A phenylalanine on a short helix marks this site on the target, a peptidase A1 domain-containing protein from Poales. Beside it run an exposed strand and a stretch rich in arginine. The starting design, a 64-residue minibinder, pairs its third strand with the target's strand and rests its helix near the arginines. Every structure and outcome here comes from prediction, and none has been measured.

Target: MITEPDAPSFYFVGLVGLKVGGRNLSIPQTVFTKVGTIIDSGTVATYLPPTAYSALRDEFRRWMTRYRMRPPYAIFDTCYNFTGLNTTVIPIVTLEFSNGVAIDLPFYGIMYFIDPSMSQACLAFAATSEAGEFSIIGNVQQRSMEVVYDLERSMIGFSQDSC

Starting binder: QDFDFDSLSPAIIRTREEIKKLEDMTEEELEKIVKKGKYYDGDNFRVFILKIGDVPVYLFIPKN

Folding the sequences together gives this model.
Amino acid sequence: MITEPDAPSFYFVGLVGLKVGGRNLSIPQTVFTKVGTIIDSGTVATYLPPTAYSALRDEFRRWMTRYRMRPPYAIFDTCYNFTGLNTTVIPIVTLEFSNGVAIDLPFYGIMYFIDPSMSQACLAFAATSEAGEFSIIGNVQQRSMEVVYDLERSMIGFSQDSC
Amino acid sequence: QDFDFDSLSPAIIRTREEIKKLEDMTEEELEKIVKKGKYYDGDNFRVFILKIGDVPVYLFIPKN
Repeated sequence: MITEPDAPSFYFVGLVGLKVGGRNLSIPQTVFTKVGTIIDSGTVATYLPPTAYSALRDEFRRWMTRYRMRPPYAIFDTCYNFTGLNTTVIPIVTLEFSNGVAIDLPFYGIMYFIDPSMSQACLAFAATSEAGEFSIIGNVQQRSMEVVYDLERSMIGFSQDSC
Repeated sequence: QDFDFDSLSPAIIRTREEIKKLEDMTEEELEKIVKKGKYYDGDNFRVFILKIGDVPVYLFIPKN
């Protein structure tokens, strides 16, 4: 992570891409580079720039067309009702970083479960309210990541647990 | 103008067809196929990691 002179208490990470079901989303690089992405353990969901969020949401919804949608819940606009199903299948979502690392999110980093029974759940992402706001990787997505601090170079690295 | 099944990518269509086969299986048949990919076993559901063709997915099986 590179610390900016005006905000040294934030840790920035080089988020540069997203995959859904193993396929890269077509998102202009300027969407990720304009403001940057921070890590915040006090935030539940991951917030993305509106263009990146829309690309993720639209592709995720294409994969999930077999399931019945329900009304939005809290900050989440993409929610499903799985009641009565014998199985549910979701595509794996992957975060890609500038250091070449790609992190496959755990299932609880892709879906936010409204109740413990898994009968209702939402895509665990939201858009920032303004394009100029930092993207935030929330604590749900951080649980499966090994965070490595490199204070000499002001960098933070990620690796998956089984690396 | 919501989703159009005819406009879905070939990967999505192929994966949907394979998922439907899984949904038609009994719990015993499913266990034989998914046992190697067990990822999570909680109070309310189990989760398996699978590849359907080249598509990585999570498969959820509720316990009730």

## Trial 1

In the binder, I19 on the helix touches target R66 and V89, while V57 on the third strand touches V89. What does I19->Q/V57->F do?

The modelled interface improves, and both edits are carried forward. Q19 hydrogen-bonds to target R66, Y67 and T87, and both new residues still touch V89. Binder R16 gains hydrogen bonds to target T65 and the R62 backbone. An amide probably suits this polar patch, though the edits share the credit.

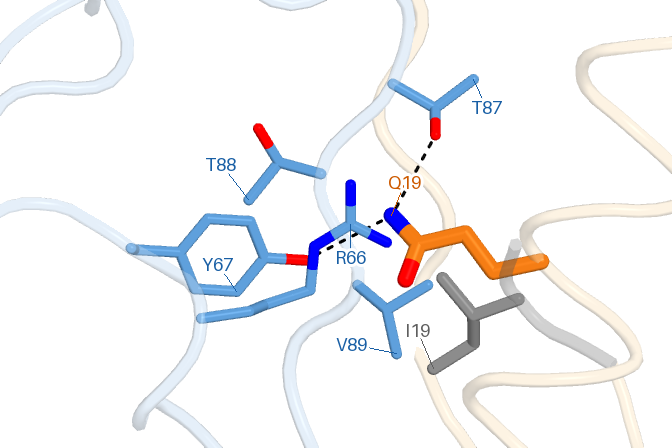
I19->Q beside target R66, Y67, T87 and V89, with the old side chain gray, the new one orange and target residues blue. The close-ups each come from a single predicted structure, whose polar contacts are dashed; the discussion ignores those that don't recur across predictions.

## Trial 2

Binder F45, on the second strand, lies against target F107 and M118, and F57 covers target V89. How does F45->K/F57->S fare?

It is a far poorer predicted binder than the best design so far. K45 keeps M118 but loses F107, and S57 only grazes the target's strand. Trading both rings for polar groups likely leaves hydrophobic surface uncovered, but either edit could be responsible.

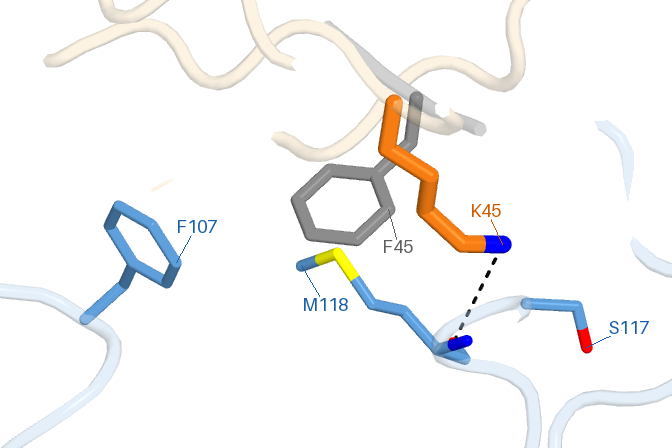
F45->K with target F107, S117 and M118.

## Trial 3

Binder L59, in the third strand, rests on target T87. What follows from L59->Y?

The modelled interface deteriorates sharply, and the prediction finds no reliable placement for the binder. With no contacts to inspect, one can only suspect that tyrosine is too bulky beside the paired strands.

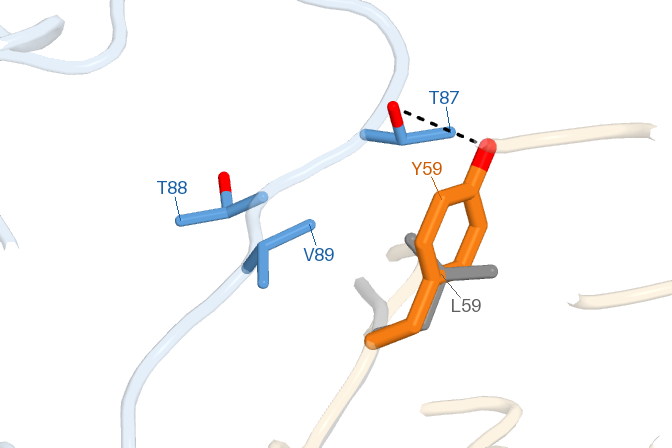
L59->Y with target T87, T88 and V89.

## Trial 4

Binder Q19 hydrogen-bonds to target R66, Y67 and T87, and P56 in the third strand touches target I92. Where does Q19->Y/P56->M lead?

The result is a much poorer predicted binder. Y19 reaches the backbone of target W63 and V89, and M56 stays on I92. The binder shifts, and its I12 leaves target R62 and W63. The long ring may displace the helix, although the methionine could also contribute.

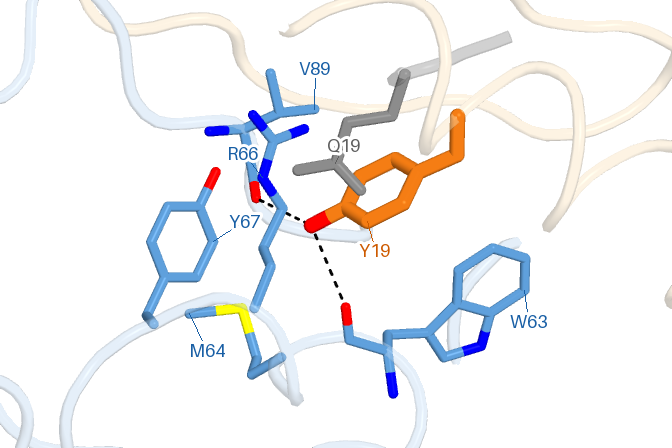
Q19->Y near target W63, R66, Y67 and V89, with the old binder laid onto the new pose.

## Trial 5

Binder P56 touches target I92. Further along the strand, F60 pairs with the backbone of target T88 and contacts I90, F107 and F113. What comes of P56->E/F60->I?

The modelled interface deteriorates badly, and no dependable complex emerges. A charge beside I92 and a smaller side chain in the hydrophobic patch are both plausible causes that this trial cannot separate.

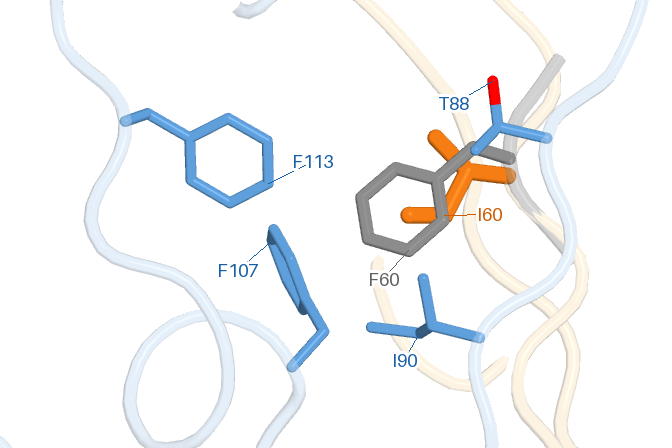
F60->I among target T88, I90, F107 and F113.

## Trial 6

Binder Y58 pairs with the backbone of target I90, lies against I92, P106, F107 and I110, and hydrogen-bonds to the L105 backbone. What is the effect of Y58->V?

This is a far poorer predicted binder, with no trustworthy position on the target. Valine suits strands, but it probably cannot fill the space the ring occupies, and it has no hydroxyl to offer L105.

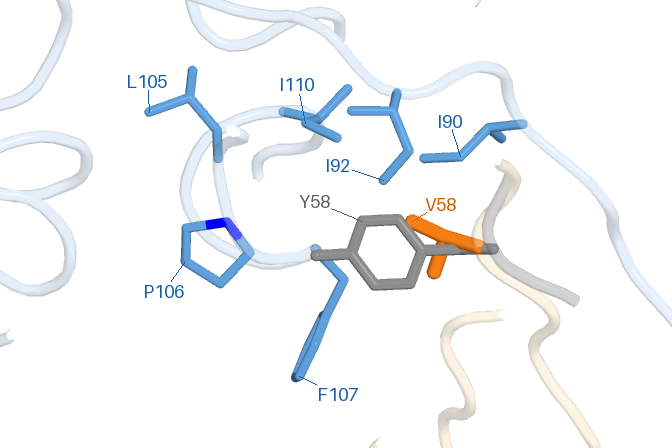
Y58->V with target I90, I92, L105, P106, F107 and I110.

## Trial 7

From the binder's helix, R16 hydrogen-bonds to target T65 and the backbone of R62. How does R16->W compare?

The modelled interface deteriorates. W16 leans on target R66 but makes neither hydrogen bond, which suggests that extra contact surface does not replace arginine's long, polar reach.

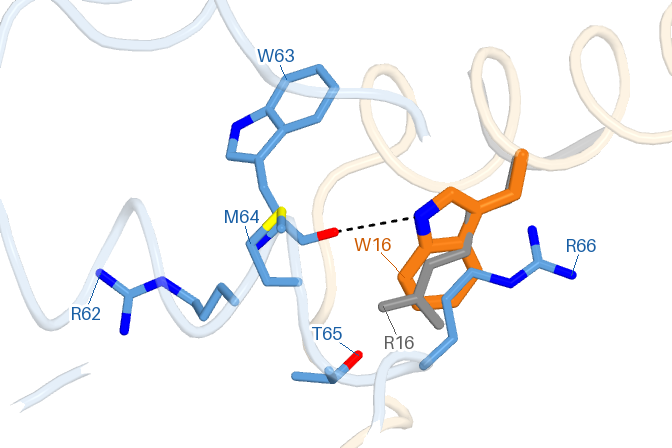
R16->W beside target R62, T65 and R66.

## Trial 8

Binder I12, early in the helix, touches target R62 and W63, while E23 touches target N86 and hydrogen-bonds to T87. What happens with I12->R/E23->K?

The variant is a much poorer predicted binder, and its placement is uncertain. Both edits add positive charge near target arginines, so repulsion is a reasonable guess, though neither edit is tested alone.

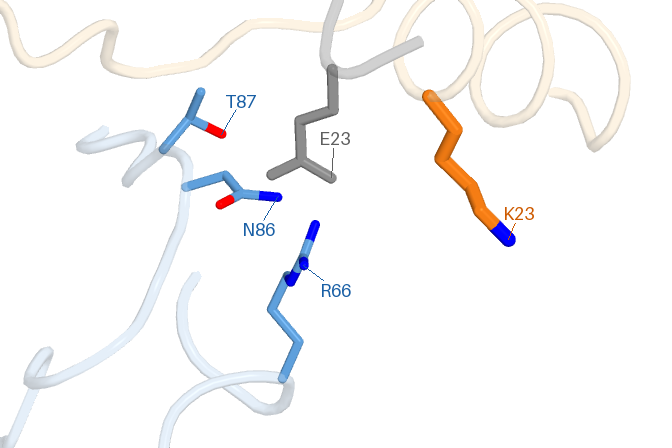
E23->K near target R66, N86 and T87, with the variant laid onto the earlier design's pose.

## Trial 9

Binder F45 sits against target F107 and M118. What does adding a hydroxyl, F45->Y, do?

The modelled interface deteriorates steeply. Y45 touches the same residues, so its own contacts do not explain the drop. Farther away, binder Q19 and E23 lose hydrogen bonds to target T87, perhaps because the hydroxyl alters how the binder sits.

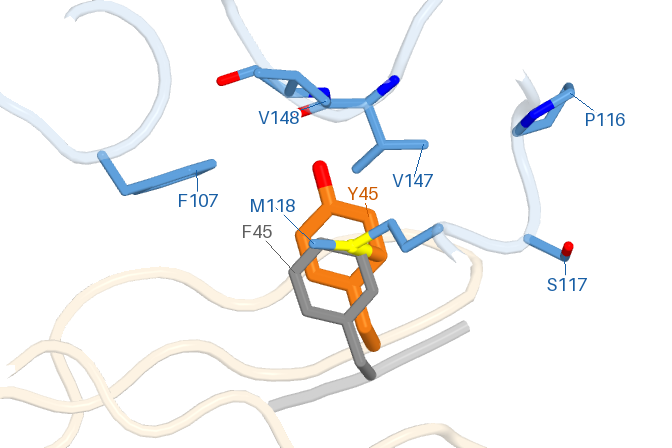
F45->Y with target F107, P116, S117 and M118.

## Trial 10

Binder K20, on the helix, has no lasting contact with the target. What does K20->D bring?

It gives a better predicted binder, and the edit is carried forward. D20 forms a salt bridge with target R66, and binder E23 gains a hydrogen bond to the target's T87 backbone. Reversing the charge likely helps by giving R66 a partner, especially with the binder's positive R16 close by.

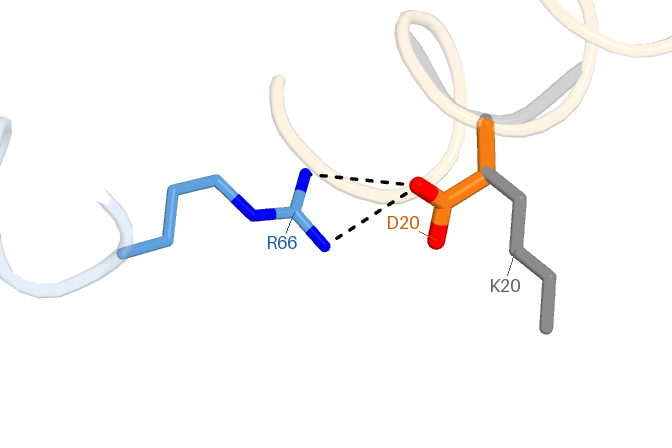
K20->D and target R66.

## Trial 11

Binder I12 lies on target R62 and W63. How does the design respond to I12->E?

The modelled interface deteriorates markedly from the best design so far. E12 forms a salt bridge with target R23 and keeps W63, but it leaves R62, and binder R16 loses its hydrogen bond to target T65. The new charge pair apparently cannot make up for isoleucine's nonpolar fit.

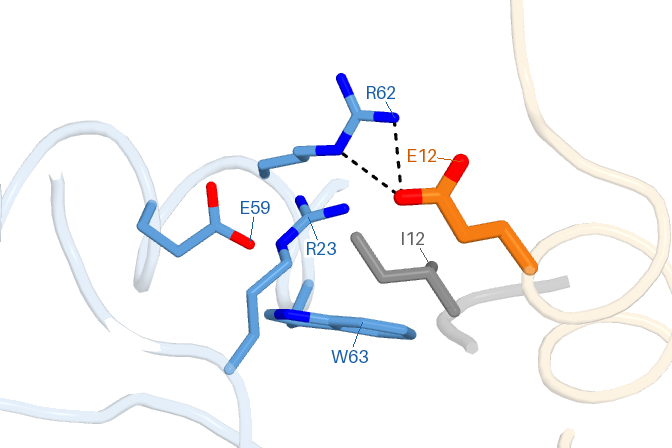
I12->E with target R23, E59, R62 and W63.

## Trial 12

Binder R16 hydrogen-bonds to target T65 and the R62 backbone, and lies against the like-charged R66. What results from R16->L?

A far poorer predicted binder results. L16 makes no sustained contact, binder T15 leaves target W63, and Q19 loses hydrogen bonds to target R66 and the T87 backbone. As with tryptophan, arginine's hydrogen bonds are gone, and they seem to outweigh any repulsion it causes.

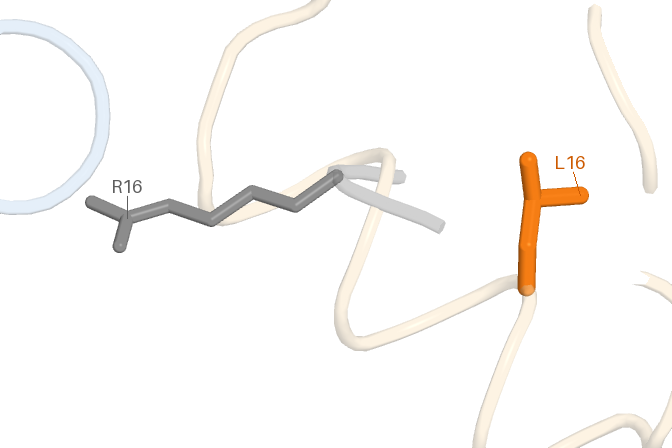
R16->L, with the old binder laid onto the new pose and no target residue near enough to draw.

## Trial 13

Binder F3, in the opening loop, now has no persistent target contact, while F60 touches target T88, I90, F107 and F113. How does F3->Y/F60->L turn out?

The modelled interface deteriorates. Y3 picks up target R61, and L60 keeps T88 and I90 but falls short of F107 and F113. Losing contact with those rings is the likelier cause, although the edits come together.

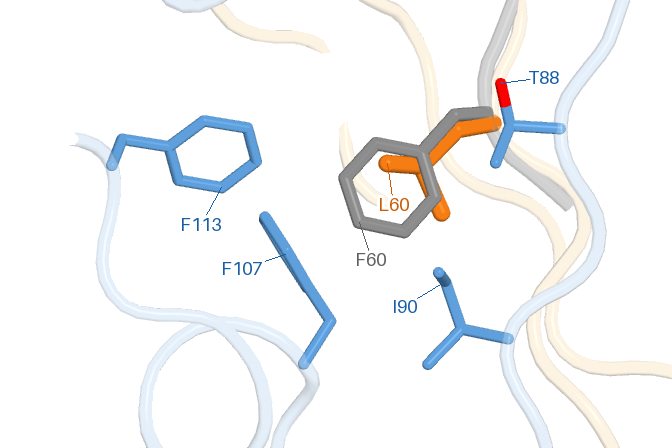
F60->L with target T88, I90, F107 and F113.

## Trial 14

Binder P56 rests against target I92 near the start of the paired strands. What difference does P56->I make?

This variant is a much poorer predicted binder. I56 still touches I92 and even hydrogen-bonds to its backbone, while binder E23 loses its bond to the target's T87 backbone. These changes hardly explain so large a drop. Proline's rigid ring may help hold the strand in shape.

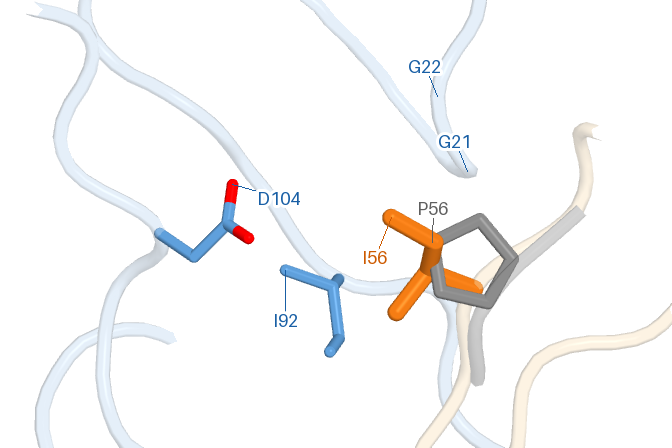
P56->I near target G21, G22 and I92.

## Trial 15

Binder N44, in a loop, hydrogen-bonds to the backbone of target P116 and touches S117, and P56 touches target I92. What follows N44->L/P56->T?

The modelled interface deteriorates greatly. Neither new residue stays in touch with the target, and binder R16 and Q19 lose hydrogen bonds to the target's backbone. Leucine's side chain cannot hydrogen-bond and the proline is gone again, so either edit may be to blame.

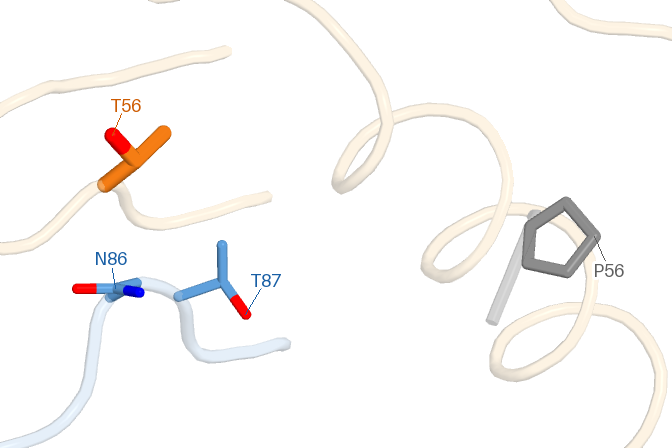
P56->T with target N86 and T87, the old binder laid onto the new pose.

## Trial 16

Binder I12 contacts target R62 and W63. How does I12->F perform?

It makes a far poorer predicted binder, for which no convincing arrangement is found. Since glutamate also fares badly here, the position seems to need both nonpolar character and modest size.

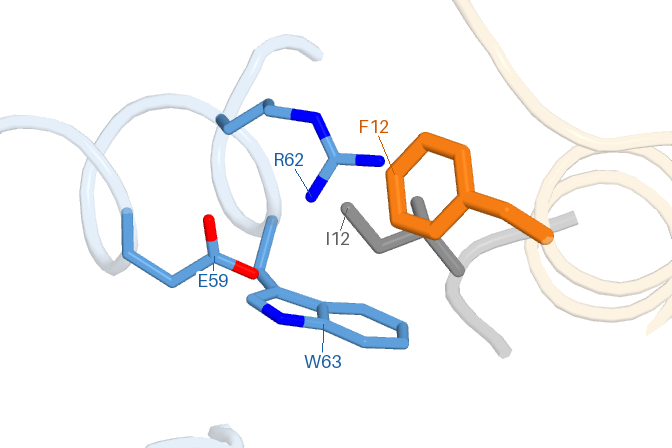
I12->F with target E59, R62 and W63.

## Trial 17

Binder F60 pairs with the backbone of target T88 and contacts I90, F107 and F113. What changes with F60->Y?

The modelled interface deteriorates severely. Y60 hydrogen-bonds to the backbone of target M118 but loses I90. Binder Y40 also leaves target F107, and N44 loses its bond to target P116. Accommodating the hydroxyl probably disturbs a patch that fits phenylalanine closely.

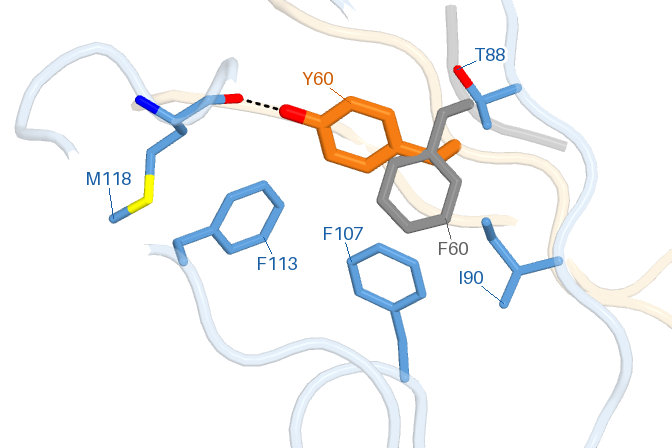
F60->Y among target T88, I90, F107, F113 and M118.

## What the target wants

The best design overall comes from trial 10 and carries I19->Q/K20->D/V57->F. It is a better predicted binder than the starting design, and its interface is modelled with confidence.

Final binder: QDFDFDSLSPAIIRTREEQDKLEDMTEEELEKIVKKGKYYDGDNFRVFILKIGDVPFYLFIPKN

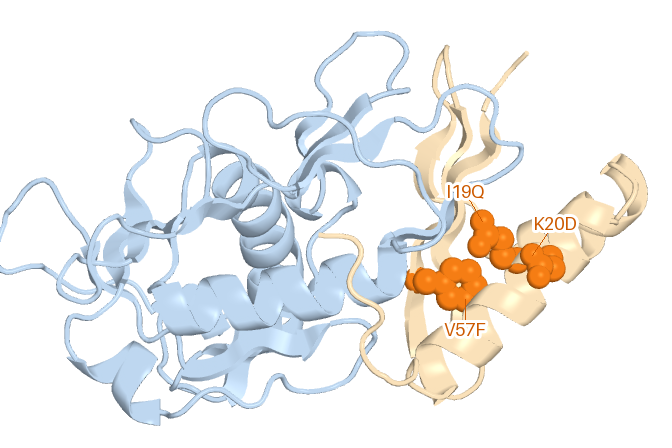
The whole final complex, with the target pale blue, the binder pale orange and side chains that differ from the start as orange spheres.

The predictions favor a binder strand paired with target T88 and I90, with aromatic side chains gathered around target F107. That means tyrosine at binder position 58 and phenylalanine at 45 and 60, supported by Y39, Y40 and V47. Along the strand they favor proline at 56, leucine at 59 and a hydrophobic residue at 57 over target V89.

On the binder's helix, they favor isoleucine at 12 against target W63, followed by a polar face: arginine at 16 and glutamine at 19 for hydrogen bonds, and aspartate at 20 opposite target R66. Binder E23 and N44 add hydrogen bonds, though neither is edited alone.

The predictions disfavor shrinking the rings at 58 and 60, adding hydroxyls at 45 and 60, adding bulk at 12 or 59, and replacing P56 or R16. A new salt bridge or hydrogen bond is no guarantee of a better modelled interface when it costs contacts already in place.